Side-chain swaps in a nanobody designed against an HxlR-family regulator

The target is an HxlR-family DNA-binding transcriptional regulator from Bacteroidota, possibly a single domain of it.

Target sequence: MHLIHSEKCGVRRAMMLIGSKWKMVLIGCLKDGMQRYGELKRSIPDISEKMLIQELKDLVEAGLVEKTSYPEVPPRVEYRLTEKGQKAIPVWEMVERFGCDYL

Starting nanobody, numbered sequentially along the chain: EVQLVESGGGLVQTGGSLRLSCTASGSLFDVDVMGWYRQVPGTQYELVAGITDGDKIKYEDSVKGRFTISRDNAKNTLYLQMNSLKPEDTGMYYCAGLFEGEDETSWGQGTQVTVSS

Predicted complex (target, then binder):
């Protein structure tokens, strides 16, 4: 079929998952390991709390971030990249390089 | 900020039952994890029972089969049904939770449970 391939565009598919202002920034914050909510918030001081919550929720729903809740003393919640999310690290590196080198 | 208020503590005889309630107010976001904690005399807090947003439940070994944690999301209320109470269950019971968007655990003021022989 000569008209069929544009809807499967890899760039479109990737941008549907990570194409926000903050999602790649958050992937960068998580690339070296687990973080707690407060650590993420402190790493990005200009993100609003409402936006940070929504961006993390979106990344969890996309299967790129894993949120783990622990009923411990005291209770604890951790965020980390999934195996799938770790595959976005090279993308993050290229985005960072482009931003630093050409913008 | 989230405020947690406990109720339902009191004096009961060995073998008796109590039901603790913990109502959350001021929450703008969902709960990630909540639990009941008790302070054992001369020690730190211990987890009695916890429940996550995915409905995973954890009980301290000494209360398994006797205590049941549950929640009613419509009322923002956490419960602890305590059956077959023993004098060793005597203590101050605290509700605590970590809500979505919080850096630190929210704690209630506690409710006293006293089990007499």
């Amino acid at each position: 079929m000569h008209l069929i391939h544009s809807e499967k565009c890899g760039v479109r598919r990737a941008m549907m998952l990570i194409g926000s202002k903050w999602k790649m920034v958050l992937i960068g914050c998580l690339k070296d390991g687990m973080q707690r909510y407060g650590e993420l918030k402190r790493s990005i001081p200009d993100i609003s709390e409402k936006m940070l919550i929504q961006e993390l929720k979106d990344l969890v729903e996309a299967g790129l971030v894993e949120k783990t809740s622990y009923p411990e003393v005291p209770p604890r919640v951790e965020y980390r990249l999934t195996e799938k999310g770790q595959k976005a690290i090279p993308v993050w590196e290229m985005v960072e390089r482009f931003g630093c080198d050409y913008l | 900020e989230v405020q947690l208020v406990e109720s339902g503590g009191g004096l009961v005889q060995t073998g008796g039952s109590l039901r603790l309630s913990c109502t959350a107010s001021g929450s703008l976001f969902d709960v990630d994890v909540m639990g009941w904690y008790r302070q054992v005399p001369g020690t730190q807090y211990e987890l009695v029972a916890g429940i996550t947003d995915g409905d995973k439940i954890k009980y301290e070994d000494s209360v398994k089969g006797r205590f049941t944690i549950s929640r009613d999301n419509a009322k923002n209320t956490l419960y602890l049904q305590m059956n077959s109470l023993k004098p060793e269950d005597t203590g101050m019971y605290y509700c605590a939770g970590l809500f979505e968007g919080e850096d630190e655990t929210s704690w209630g003021q506690g409710t006293q449970v006293t089990v007499s022989s």

All structures and binding outcomes here are computed predictions, with no measurements behind them.

1. Our first template is the starting nanobody, and the swap is G50R in CDR2, where glycine only grazes the target's Pro71. The change is computed to be unfavorable. The candidate cannot be placed reliably on the target, perhaps because a long, charged side chain fits poorly beside that proline.

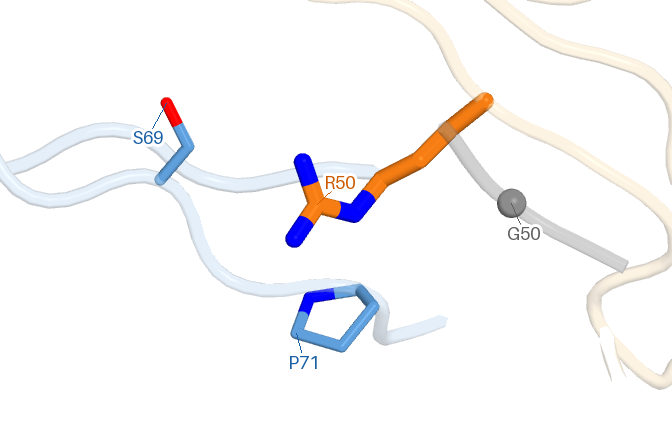
G50R near the target's Ser69 and Pro71, with the old residue in gray, the new side chain in orange and target residues in blue. The close-ups each come from a single predicted structure, whose polar contacts are dashed; the text follows the consensus of the predictions, so the two can differ.

2. Next comes F29Y+D53A+G101R. Phe29 in CDR1 rests against the target's Ile53, Asp53 in CDR2 forms a salt bridge with its Lys67, and Gly101 in CDR3 brushes its Tyr37, Glu49 and Ile53. The combination is computed to be unfavorable, with no dependable binding mode. Losing the salt bridge may matter, but we cannot single out one swap.

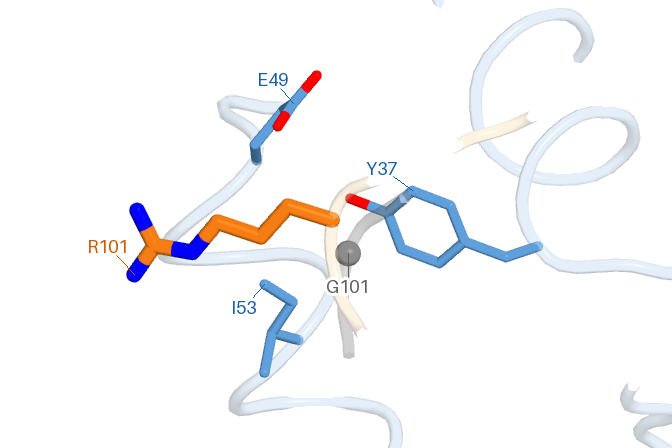
G101R with the target's Tyr37, Glu49 and Ile53.

3. With E102Y, we replace a CDR3 glutamate that scarcely reaches the target's Tyr37. The swap is computed to be neutral, and the template stays. Tyrosine makes equally little contact, which suggests a peripheral position, although the binder's Glu100 gains a salt bridge to the target's Lys67.

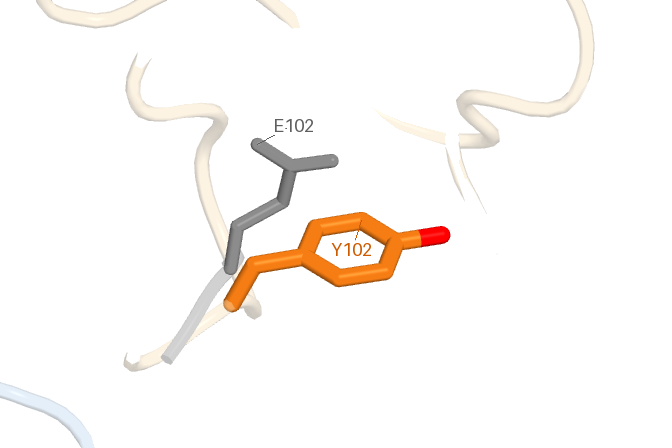
E102Y, with no target residue close enough to be drawn.

4. Now consider G50S+I51E+E100Y. Gly50 and Ile51 in CDR2 both skim the target's Pro71, while Glu100 in CDR3 leans on its Ile53 and pairs with its Lys57. This candidate is computed to be unfavorable, and its placement is uncertain. Removing an acid from beside a lysine could be costly, though either CDR2 swap could also be responsible.

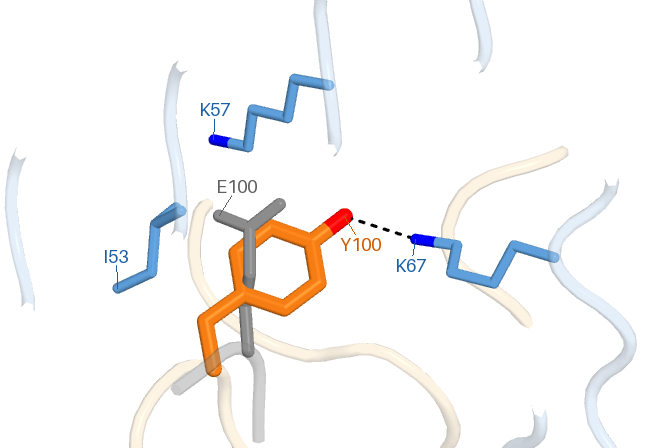
E100Y with the target's Ile53, Lys57 and Lys67.

5. F29P takes away the CDR1 ring that lies against the target's Ile53. The effect is computed to be neutral, so we keep the template. Proline makes no lasting contact with the target, suggesting that the ring contributes little.

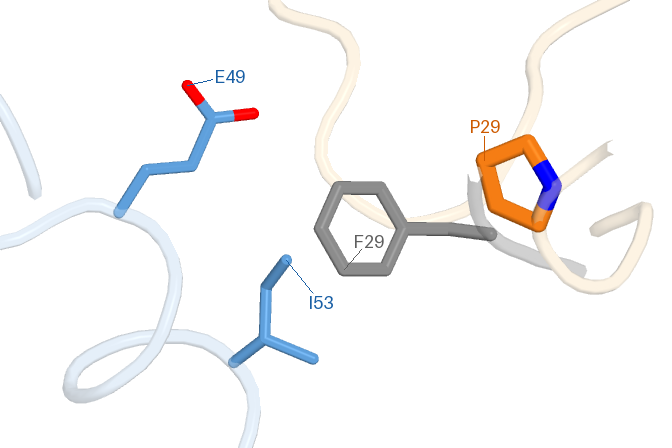
F29P with the target's Glu49 and Ile53.

6. In CDR1, Val33 nestles against the target's Pro71 and Pro75, and we try V33M. This swap is computed to be unfavorable. No reliable complex emerges, and I would infer that a compact valine suits these rigid rings better than a longer chain does.

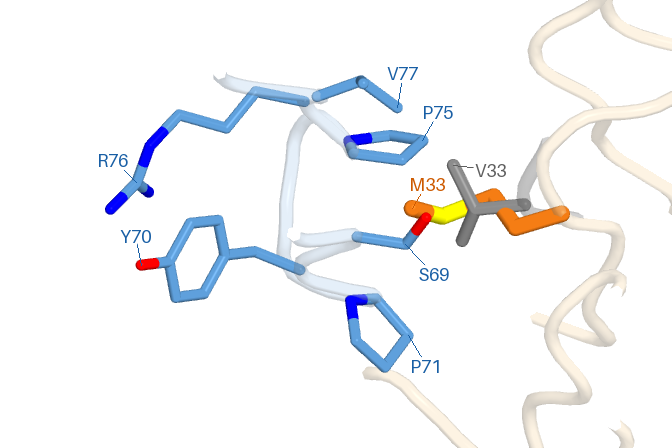
V33M beside the target's loop, including Pro71 and Pro75.

7. T105F puts an aromatic ring in CDR3 where threonine contacts the target's Pro75. The result is computed to be unfavorable, leaving the nanobody without a well-defined position. Aromatic rings often stack well with proline, but this one may be too bulky for the spot.

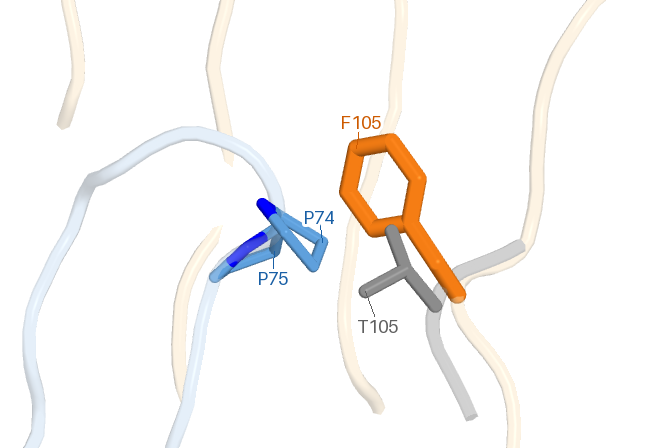
T105F with the target's Pro74 and Pro75.

8. We return to the binder's Gly101, which lightly touches the target's Tyr37, Glu49 and Ile53, with G101D. The swap is computed to be unfavorable, and the docking becomes uncertain. A carboxylate is probably a poor match for two largely nonpolar side chains and another acid.

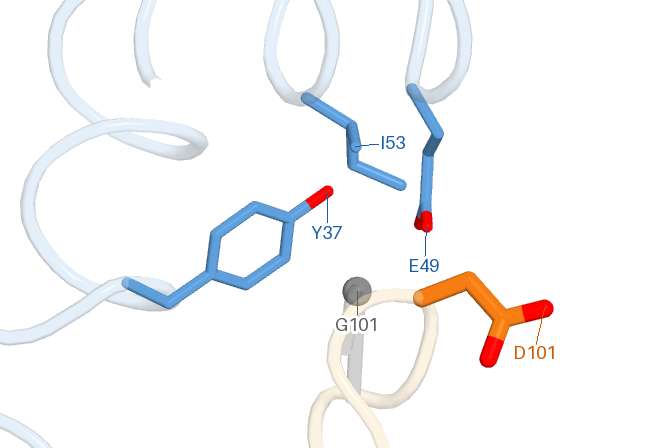
G101D with the target's Tyr37, Glu49 and Ile53.

9. D32S alters a CDR1 aspartate that forms a salt bridge with the target's Lys67 and sits against its Val77. This one is computed to be favorable and becomes the template. Ser32 hydrogen-bonds to Lys67 and, through the backbone, to the target's Ser69, which also gains a hydrogen bond with the binder's Asp53. A small, uncharged side chain may let the nanobody settle better along this strand.

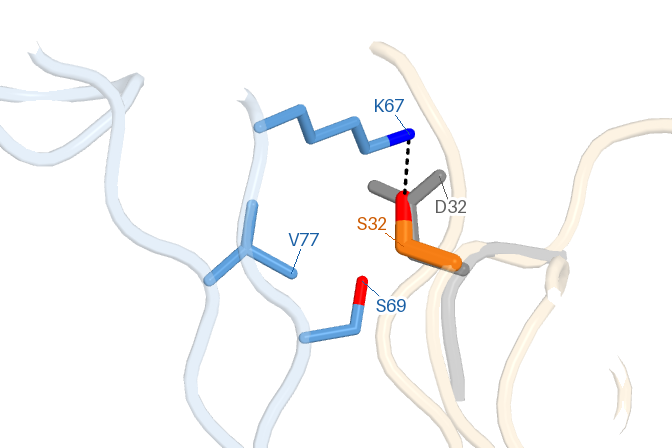
D32S with the target's Lys67, Ser69 and Val77.

10. In S32N+G50P+G101D, we replace the serine bonded to the target's Lys67 and Ser69, along with the glycines near its Pro71 and Ile53. The trio is computed to be strongly unfavorable and yields no trustworthy arrangement. G101D was already costly alone, and proline could distort the strand at position 50, but the individual effects are unresolved.

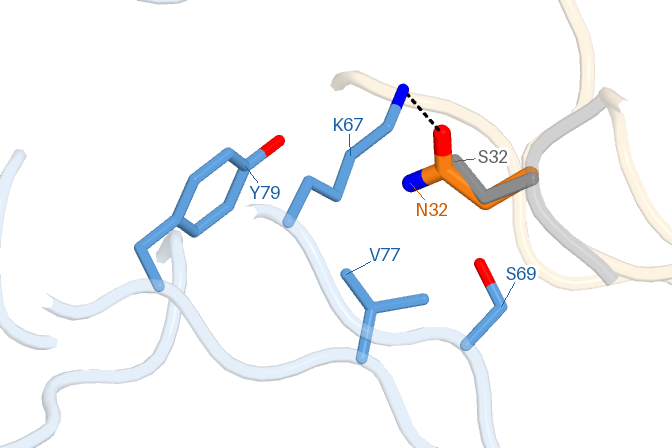
S32N with the target's Lys67, Ser69, Val77 and Tyr79.

11. G101F places a ring where glycine has only glancing contact with the target's Tyr37, Glu49 and Ile53. The swap is computed to be favorable, and we carry it forward. Phe101 lies against the target's Tyr37, Ile53, Leu56 and Lys57, apparently covering a nonpolar patch that aspartate does not suit. The binder's Glu100 leaves Ile53 and Lys57 for a salt bridge with the target's Lys67, and its Asp103 gains a hydrogen bond to the backbone of the target's Gly38.

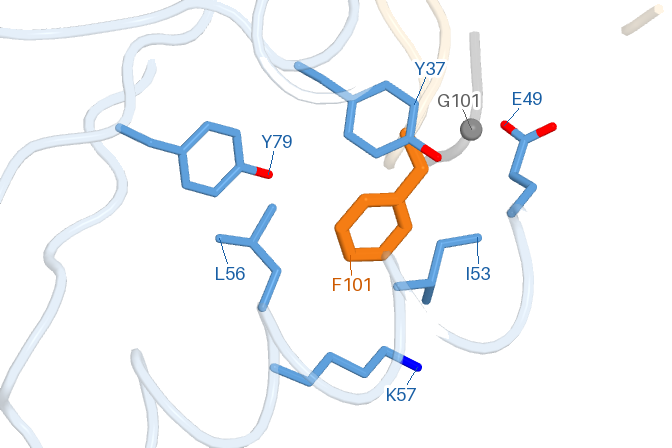
G101F with target residues including Tyr37, Ile53, Leu56 and Lys57.

12. V33I adds a single carbon to the valine that meets the target's Pro71 and Pro75. The substitution is computed to be unfavorable. Isoleucine keeps both contacts and reaches the target's Ser69 and Tyr70, but the binder's Thr52 loses Pro71 and its Asp53 loses the hydrogen bond to Ser69. Together with the methionine result, this suggests that extra bulk here displaces neighboring contacts.

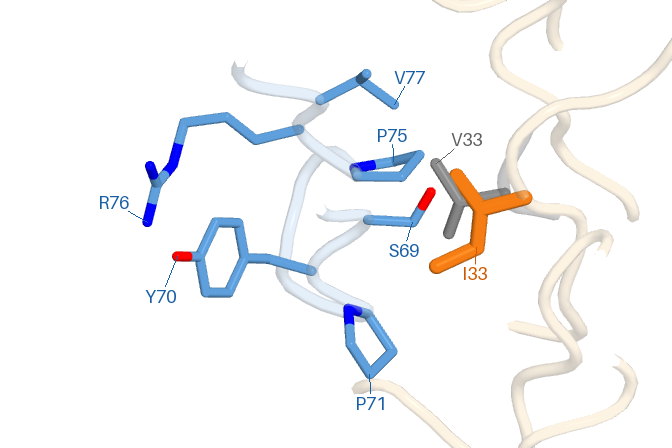
V33I with target residues including Ser69, Tyr70, Pro71 and Pro75.

13. Leu98 in CDR3 lies across the target's Pro75, Arg76 and Val77, and the candidate is L98Y. It is computed to be strongly unfavorable, with no convincing placement on the target. The larger ring may be hard to accommodate in this particular template, though the contacts do not establish a cause.

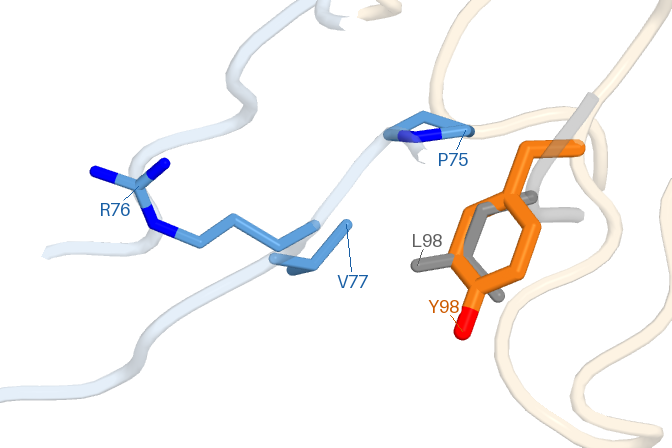
L98Y with the target's Pro75, Arg76 and Val77.

14. D103G removes the CDR3 side chain that rests on the target's Gly38 and hydrogen-bonds to its backbone. This too is computed to be strongly unfavorable, and the binding mode is no longer clear. The loop probably loses an acidic anchor near the target's Lys41 and Arg42, and glycine may also loosen it.

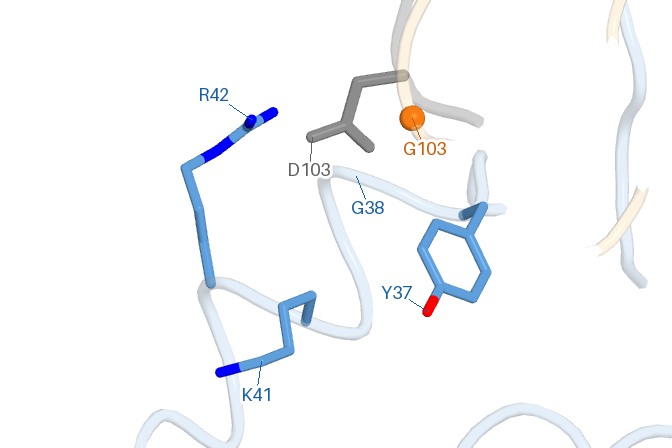
D103G with the target's Tyr37, Gly38, Lys41 and Arg42.

15. F99W enlarges a CDR3 residue that has no consistent contact with the target. The change is computed to be favorable, giving us a new template. Tryptophan makes no steady contact either, and the binder's Phe101 loses touch with the target's Leu56. The contacts do not explain the gain, although an effect on loop shape is possible.

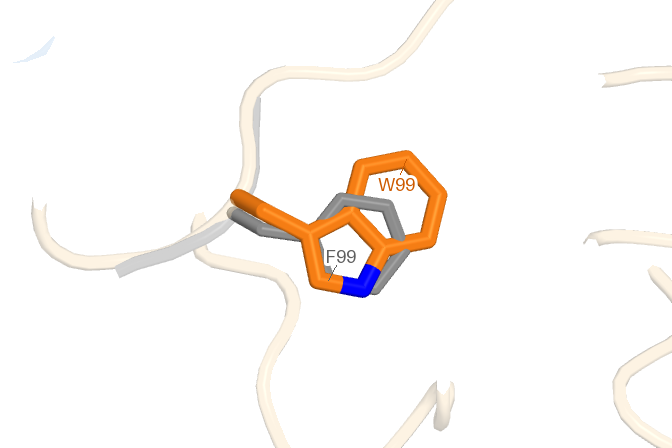
F99W, with no target residue near enough to be shown.

16. Here we combine I51Q+L98Y+D103E. Ile51 grazes the target's Pro71, and Leu98 covers its Pro75, Arg76 and Val77. Asp103 sits on the target's Gly38, bonds to its backbone and now also pairs with Arg42. The set is computed to be favorable and is kept. Gln51 makes no steady contact, Tyr98 keeps leucine's partners, and Glu103 gives up the backbone bond but forms salt bridges with both Lys41 and Arg42 of the target. Elsewhere, the binder's Ser32 loses both hydrogen bonds, and its Tyr37 shifts its hydrogen bond from the backbone of the target's Glu72 to that of Pro71. The binder's Val33 and Lys58 gain contacts with the target's Tyr70 and Glu72, respectively. Glutamate's longer reach may help, but no swap can take the credit alone. Since L98Y was costly by itself, its effect seems to depend on the accompanying swaps or on Trp99.

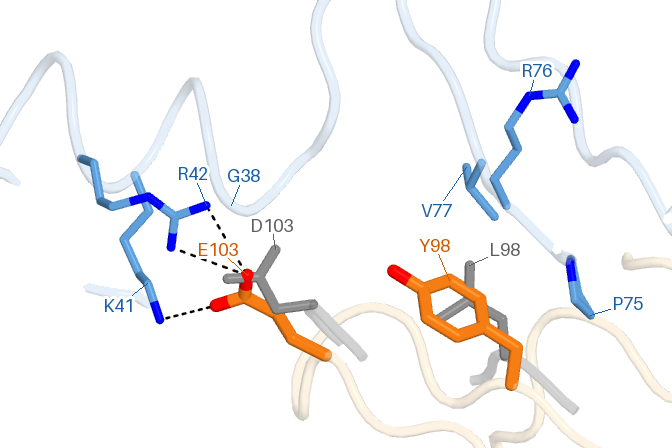
L98Y and D103E with the target's Gly38, Lys41, Arg42, Pro75, Arg76 and Val77.

That candidate is the best overall, carrying D32S+I51Q+L98Y+F99W+G101F+D103E. It is computed to be far more favorable than the start, although its predicted interface is only moderately confident.

Final nanobody: EVQLVESGGGLVQTGGSLRLSCTASGSLFDVSVMGWYRQVPGTQYELVAGQTDGDKIKYEDSVKGRFTISRDNAKNTLYLQMNSLKPEDTGMYYCAGYWEFEEETSWGQGTQVTVSS

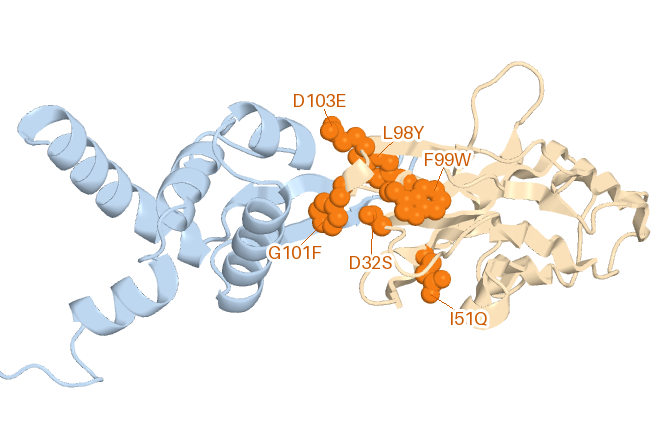
The whole final complex, with the target in pale blue, the binder in pale orange and side chains that differ from the start as orange spheres.

So what does this target want? On its helices, the predictions favor an aromatic ring at binder position 101, against the target's Tyr37 and Ile53, and an acid at 103, facing its Lys41 and Arg42. The target's Lys67 pairs with the binder's Asp53 and Glu100, though these acids were only ever replaced alongside other swaps.

The target's loop from Pro71 to Pro75 appears to want a close, mostly nonpolar fit. The binder supplies it with Val33, Tyr37, Leu47 and Thr52, while its Lys58 forms a salt bridge with the target's Glu72. Binder position 98 covers the target's Pro75 through Val77, with tyrosine favored only in combination. Serine at 32 and tryptophan at 99 were each predicted to help, although neither makes a steady contact in the final complex.

The predictions argue against enlarging the binder's Val33, and against arginine at 50, phenylalanine at 105, aspartate at 101 and glycine at 103.